# Side-chain replacements in a HigA minibinder

The target is an addiction module antidote protein of the HigA family, from Alphaproteobacteria.

Target sequence: MARSTAAVGPRDWLPNPTPADILLEDFLKPIGMSQTALAKAIGLPPRRINEIVRGKRAVSADIDLRLGRYWRLSDGFWLGLQNSYDLME

Starting binder: SKIEYRLRNIEYMLKIYTRIASELIDGIVKGKDDSEVALKILEPLTKRAGRILKEASEEIIEELNQ

Folding the sequences together gives this model.
């Protein structure tokens, strides 16, 4: 059987997306919104958003609600991502 | 098993992206959201989901062929 793939990177399993990954890669980047602009739109200091994106700060209930209200996602959507990521690890 | 864990991981990630898509589509259909912004999120999200599925399938097939 011919080998179909090159050298394997993290080959044991696919990485679970963190809330930070989803916020940055699936929401901010596609619409061209900066972290500062998001922070202003939801009433938080920009460093708070930066800390979340860098993985230094967990999503709190308050942040979950602010983010969900901005993009019209269900209450607890971001907290649910965080909980599921922790349980998968 | 590692294969079972990988399949559950793939299933979970697809559930996440499907949920995001569903909530955004609901907002568009109900006419309450700016559809332009929602579509800008949806389009790359569907491409990312497709890439995840493709990469996972290739990895699983390689594991089974060893």

All structures here, and every gain, loss or tie in binding, are computed rather than measured.

## Along binder helix 1

Step 1. Is the effect of N9Q on affinity enhancing, neutral or detrimental?

Prediction: Neutral. Binder N9 hydrogen-bonds to target N16. The longer glutamine keeps that bond, adds one to the backbone of target L14, and rests against target L14 and M88. The extra contacts bring no clear benefit, so the starting design stays.

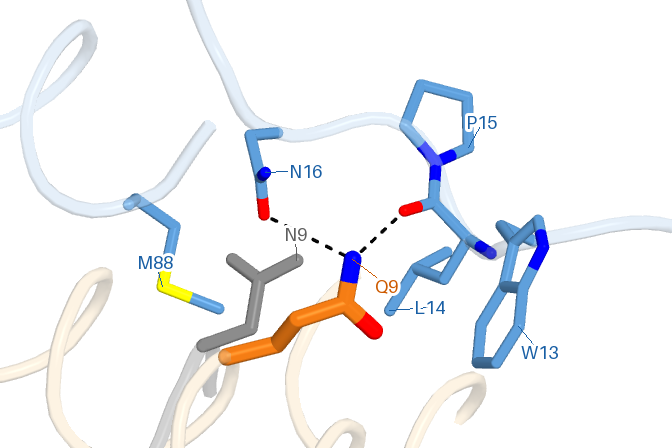
N9Q, with the old side chain in gray, the new one in orange, and target residues including L14, N16 and M88 in blue. Here and below, any dashes link polar atoms that lie close in one sampled model; some don't hold up in repeat predictions, and the text doesn't count them.

Step 2. Does G27V strengthen binding to the target?

Prediction: Yes, modelled binding strengthens. Glycine has no lasting target contact, whereas valine leans on target R72. Binder Y12, Y17 and I20 also gain contacts, so the benefit may combine local packing with a better-seated helix. G27V is carried forward.

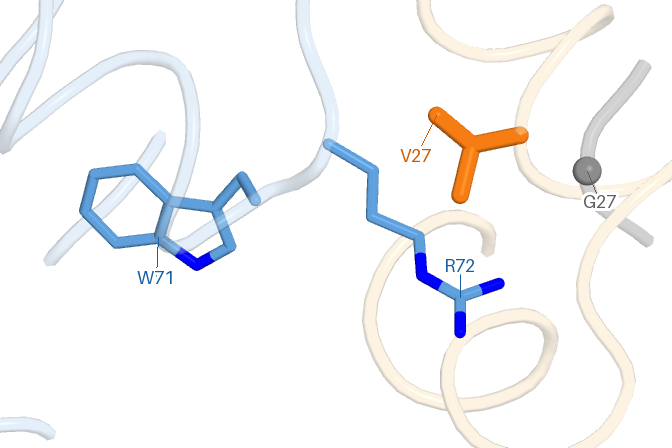
G27V beside target W71 and R72.

Step 3. If we swap in M13E+E23A, does the binder hold on any differently?

Prediction: Yes, its expected hold weakens. Glutamate at binder position 13 still touches target P17 but loses methionine's contact with target L14. Alanine at 23 cannot make glutamate's hydrogen bonds to the side chain and backbone of target S74. Either loss could matter, and neither replacement is kept.

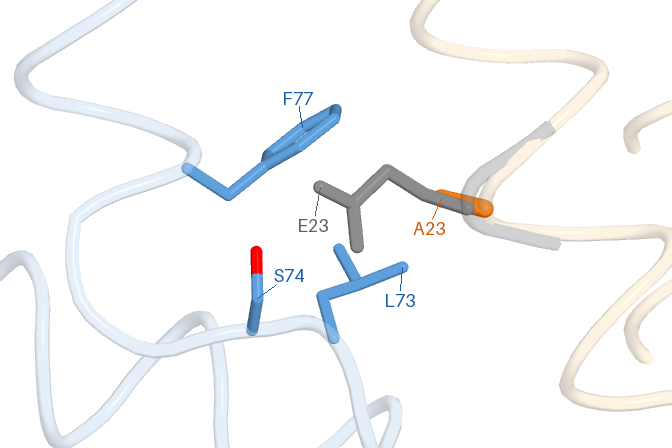
E23A with target L73, S74 and F77.

Step 4. Before R8F+E23S goes on the order sheet, does it hurt binding?

Prediction: Yes, computed binding suffers badly. In the best design so far, R8 only grazes target M88, while E23 bonds to target S74 and lies against F77. The variant cannot be placed reliably on the target, so its contacts are unknown. Serine may be too short to stand in for glutamate, but the replacements are not tested separately. Both are dropped.

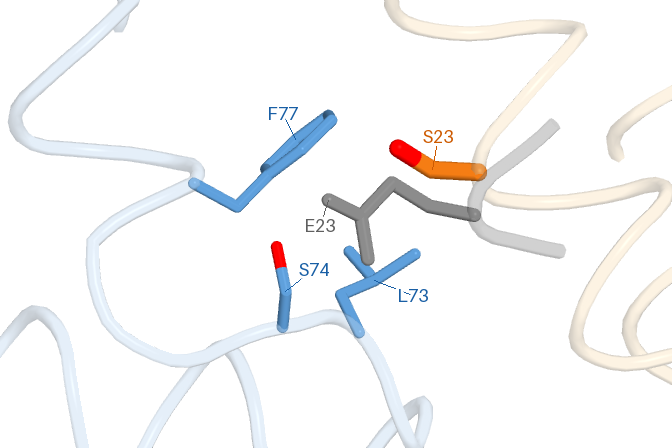
E23S near target L73, S74 and F77.

## Helix 2 and the binder's ends

Step 5. Could L45A give the binder a tighter hold?

Prediction: No, the modelled hold stays similar. Leucine and alanine both touch target D26 from helix 2. With the smaller residue, binder Y17 trades target P17 for a hydrogen bond to D26, while binder I20 loses target F27. These shifts may offset each other, and the replacement is set aside.

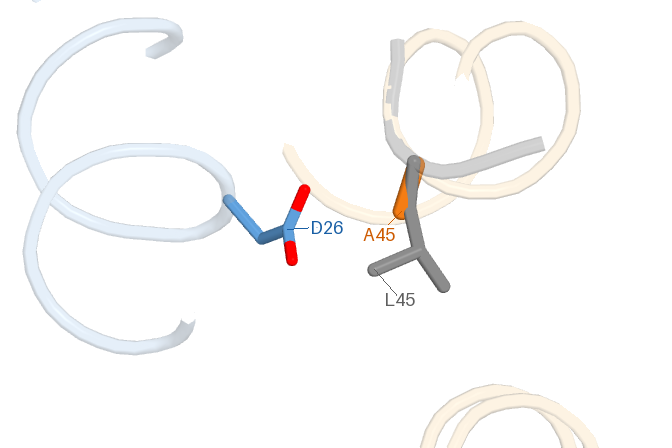
L45A next to target D26.

Step 6. How does E59K affect affinity: is it enhancing, neutral or detrimental?

Prediction: Detrimental. Both side chains lie against target W13 from the far end of helix 2. Elsewhere, binder Y12 loses target N16 and Y85, and binder R48 loses target E25. The charge reversal may shift how the binder sits, though the local contact does not explain the decline. E59 stays.

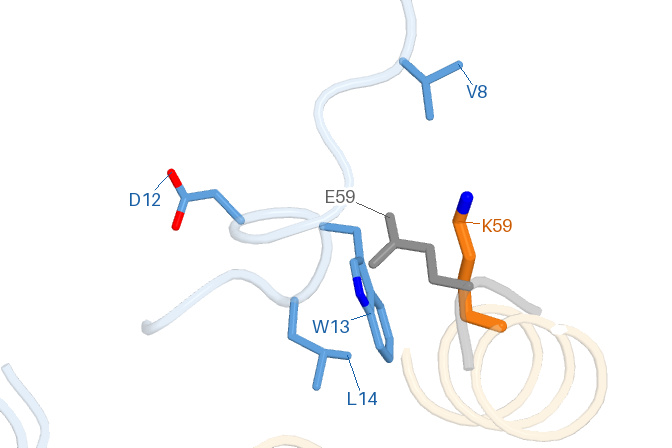
E59K with target D12, W13 and L14.

Step 7. Does K2H make the binder bind more strongly?

Prediction: No, computed binding stays about the same. At the start of helix 1, lysine touches target W13, while histidine touches target R11 instead. This looks like an even trade at the edge of the interface, and K2 remains.

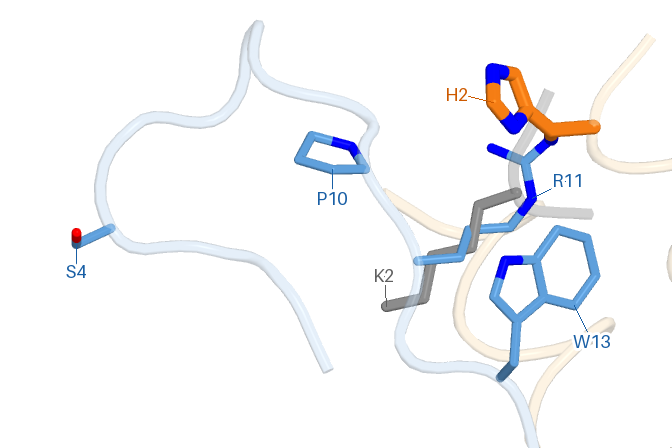
K2H near target P10, R11 and W13.

## Around target N16 and M88

Step 8. With K2R+Y12L swapped in, does the binder's hold change?

Prediction: Not really; it is expected to hold as before. Arginine gives up lysine's contact with target W13 and only brushes D12. The ring of binder Y12 spreads across target N16, P17, S84, Y85 and M88, of which leucine keeps only M88. Binder I16 picks up target S84, but the contacts do not fully explain the tolerance. The pair is not kept.

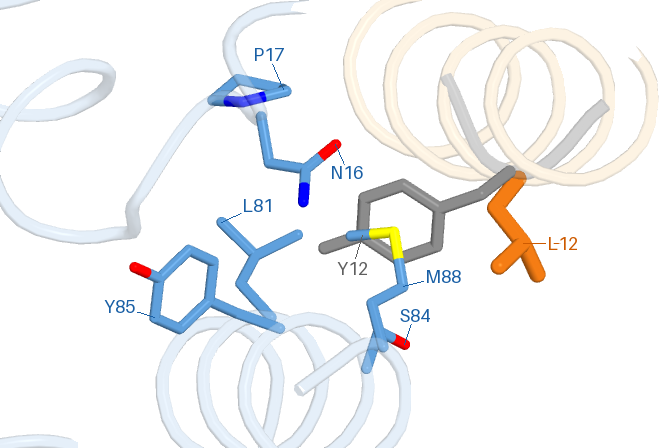
Y12L among target N16, P17, S84, Y85 and M88.

Step 9. Before we order N9Q+P44A, would it harm binding?

Prediction: No, it helps modelled binding greatly. In the best design so far, N9 only skims target N16 and M88, whereas glutamine hydrogen-bonds to N16 and the L14 backbone. Binder Y5 also gains a bond to target N16. In helix 2, alanine keeps proline's contact with target P30 and restores a backbone NH, which may steady the helix.

N9Q alone is neutral on the starting design and P44A is not tested alone, so the gain belongs to the pair. Both are carried forward.

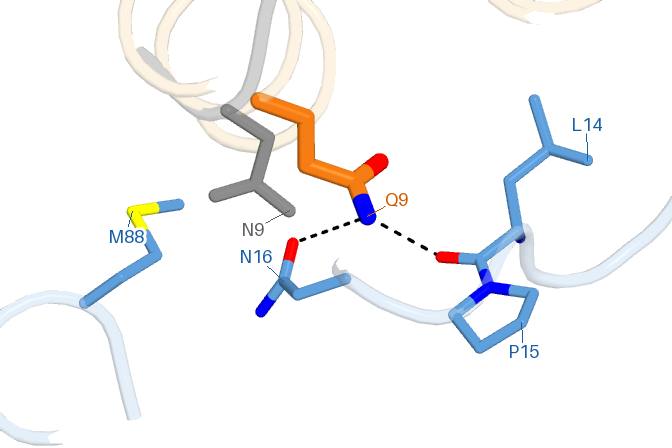
N9Q facing target L14, P15, N16 and M88.

## Helix 2 and the connecting loop

Step 10. Could E59K tighten the hold of the best design so far?

Prediction: No, the expected hold stays similar. Glutamate here makes only glancing contact with target R11 and L14. Lysine forms a salt bridge with target D12 and a hydrogen bond to the backbone of target R11. Such polar contacts may barely repay the cost of displacing water. E59 is retained.

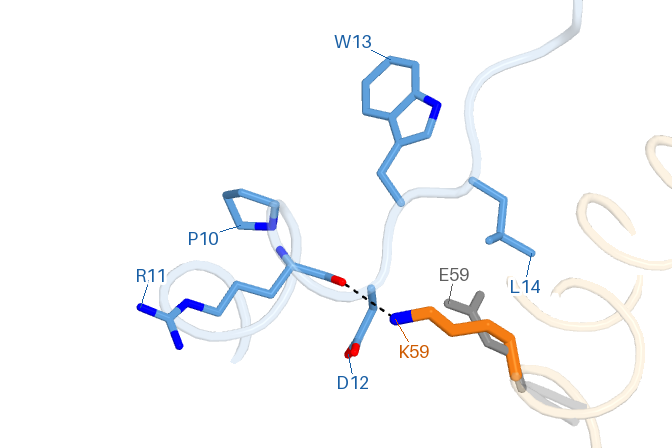
E59K alongside target R11, D12 and L14.

Step 11. Would you class D33G+A56I as enhancing, neutral or detrimental for affinity?

Prediction: Enhancing. In the binder's loop, D33 has no stable target contact, and glycine just brushes target R72. Neighboring binder K32 now rests on R72 and bonds to it through its own backbone, while binder D34 loses its salt bridge to that arginine. Glycine's flexibility may permit this rearrangement.

On helix 2, isoleucine at 56 only grazes target L14, as alanine does. Neither replacement is isolated, and both are carried forward.

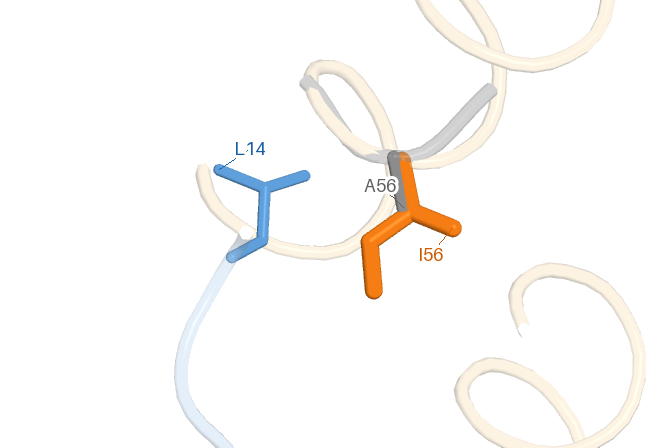
A56I beside target L14.

## Across both helices

Step 12. Does Y12S+E23H strengthen binding?

Prediction: No, computed binding gets much weaker. Serine keeps only target M88 from tyrosine's broad footprint and loses the bond to the target P17 backbone. Histidine still bonds to the side chain of target S74, but not to its backbone. Binder Y5 and Q9 also lose their bonds to target N16. The damage cannot be assigned to one replacement, and both are discarded.

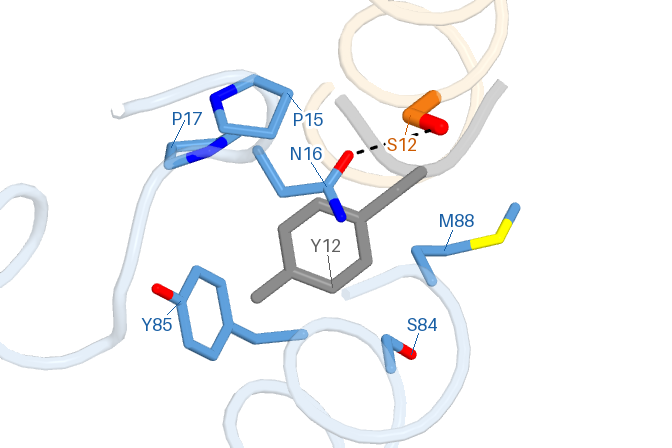
Y12S with target N16, P17, S84, Y85 and M88.

Step 13. If we swap E59K into the design that now carries G33 and I56, does it hold on differently?

Prediction: Not really; the modelled hold is much as before. Glutamate rests against target L14, while lysine rests against target D12, this time without a salt bridge. Neither charge has a clear advantage here, so E59 stays.

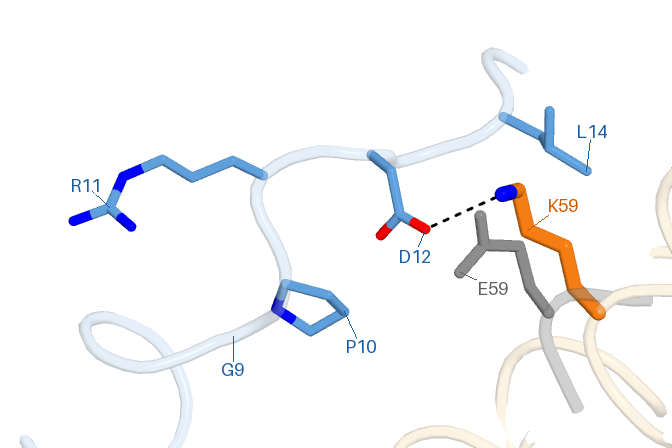
E59K near target P10, R11, D12 and L14.

Step 14. Before E62K joins the order, does it hurt binding?

Prediction: No, it is expected to be essentially neutral. Position 62 lies near the end of helix 2, where neither glutamate nor lysine keeps a target contact. That probably explains why the charge matters little. The replacement is not adopted.

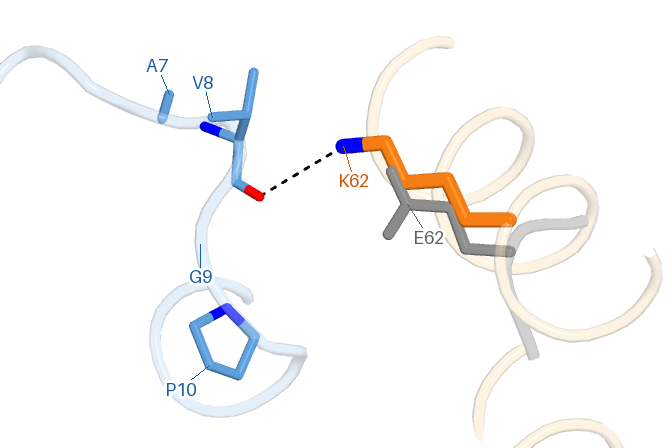
E62K with target A7, V8, G9 and P10.

Step 15. Could E23Y give a tighter grip on the target?

Prediction: No, the computed grip is far looser. Tyrosine touches target L73 but gives up glutamate's hydrogen bonds to S74 and its packing against F77. Binder V27 and the K32 backbone also let go of target R72. The ring probably cannot reproduce the carboxylate's bonding geometry, and its bulk may displace neighbors. E23 stays.

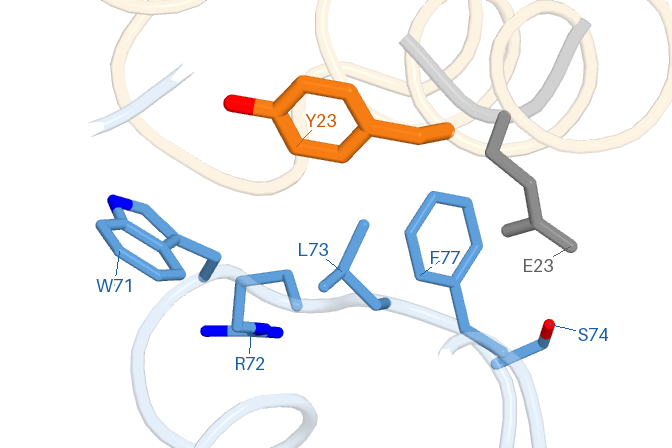
E23Y among target R72, L73, S74 and F77.

Step 16. Is I56V enhancing, neutral or detrimental for affinity?

Prediction: Neutral. Isoleucine only skims target L14, whereas the smaller valine settles against it, and binder I16 gains target P17. Either branched hydrophobic residue seems adequate on this part of helix 2. I56 remains.

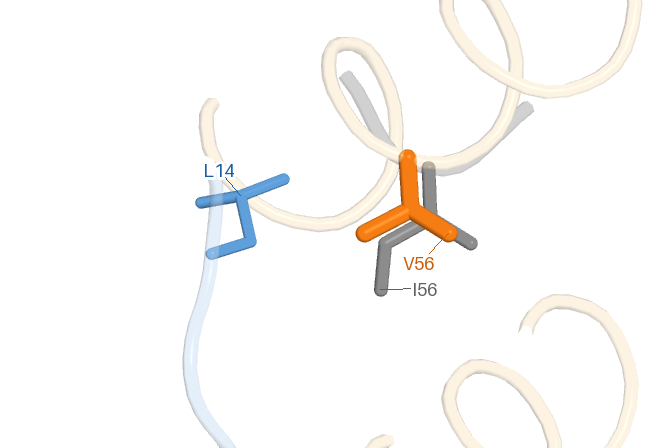
I56V next to target L14.

## Around target D26 and N16

Step 17. Does L45A strengthen binding in the best design so far?

Prediction: Yes, modelled binding strengthens. Alanine keeps leucine's contact with target D26, and binder Y17 now packs against D26 too, although binder I20 loses target F27 and L81. The smaller side chain may leave room for the tyrosine. A similar shift is neutral in step 5, however, so the benefit seems to depend on the surrounding sequence. L45A is carried forward.

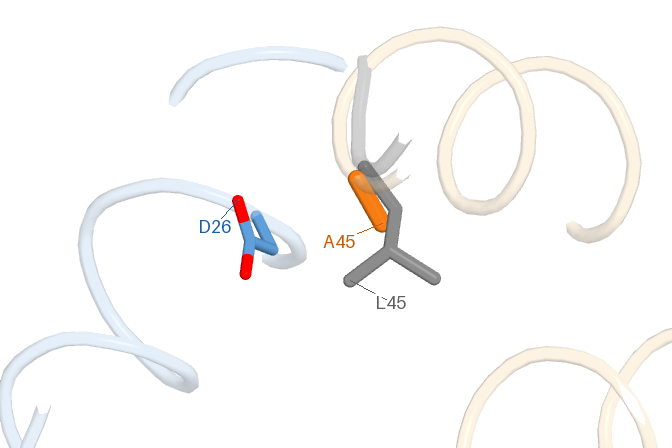
L45A facing target D26.

Step 18. If we swap in Y17R, does the hold on the target change?

Prediction: Not really; the expected hold is about the same. From helix 1, tyrosine touches and hydrogen-bonds to target D26. Arginine finds no lasting partner, despite its complementary charge. The contacts do not explain why this costs so little. Y17 is retained.

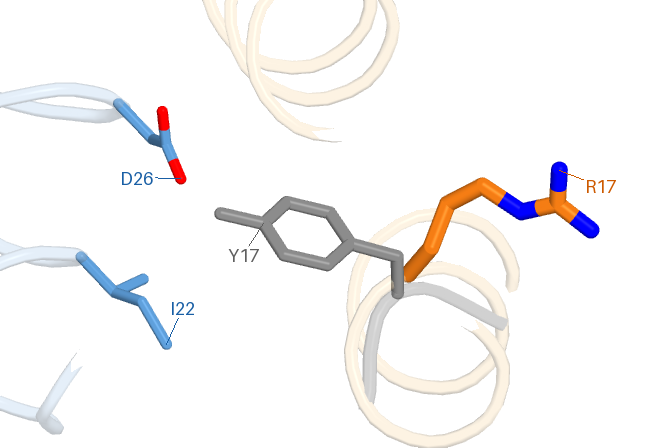
Y17R near target I22 and D26.

Step 19. Before ordering Q9M, should we expect it to hurt binding?

Prediction: Yes, computed binding suffers. Methionine lies against target L14 and M88 but lacks the amide that bonds to target N16 and the L14 backbone. Binder Y5 loses its bond to N16 as well. The side chains are similar in length, which suggests that hydrogen bonding matters here. Q9 stays.

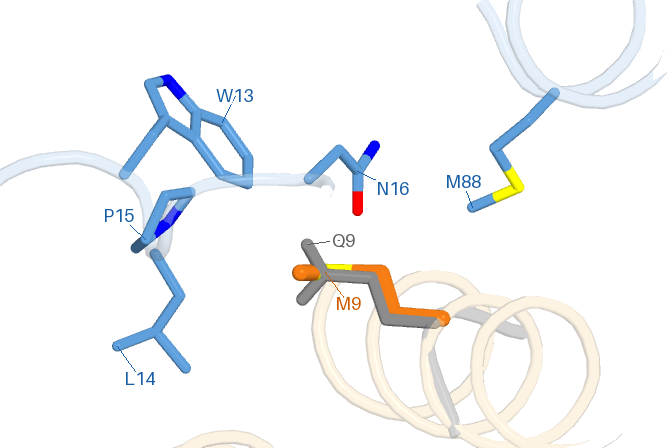
Q9M with target L14, N16 and M88.

## The whole interface

The best design overall carries N9Q+G27V+D33G+P44A+L45A+A56I. It is predicted to bind far better than the start, with a confidently modelled interface.

Final binder: SKIEYRLRQIEYMLKIYTRIASELIDVIVKGKGDSEVALKILEAATKRAGRILKEISEEIIEELNQ

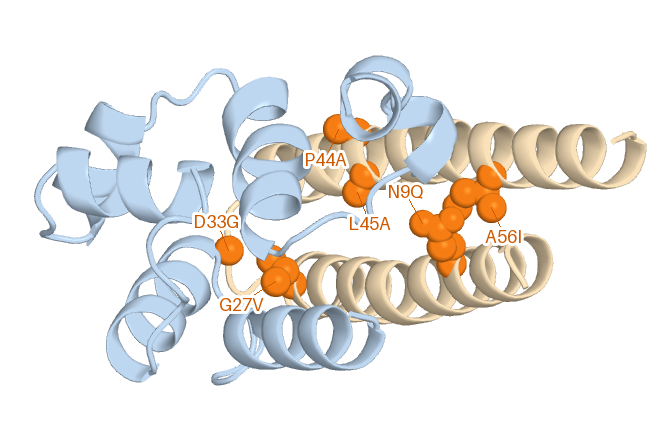
The final complex, with the target in pale blue, the binder in pale orange and side chains that differ from the start as orange spheres.

The predictions most clearly favor glutamate at binder position 23, bonding to the side chain and backbone of target S74. Every variant that replaces it fares worse, though only tyrosine is tested alone. They also favor glutamine over methionine at 9, facing target L14 and N16, and valine over glycine at 27, against target R72. Binder Y12 covers the target patch from P17 to M88, although a variant carrying leucine there is tolerated.

On helix 2, the predictions favor small alanines facing target P30 and D26: at 44 together with Q9, and at 45 depending on the surrounding sequence. Glycine at loop position 33 is favored together with a branched hydrophobic residue at 56, near target L14. Binder I41 against target F27, I31 and W71, and the salt bridge from binder R48 to target D26, are part of the interface but untested.

The predictions argue against replacing binder E23, alone or while shrinking Y12 to serine, and against making position 9 nonpolar. Lysine at 59 or 62 brings no predicted gain, and at 59 it can cost affinity.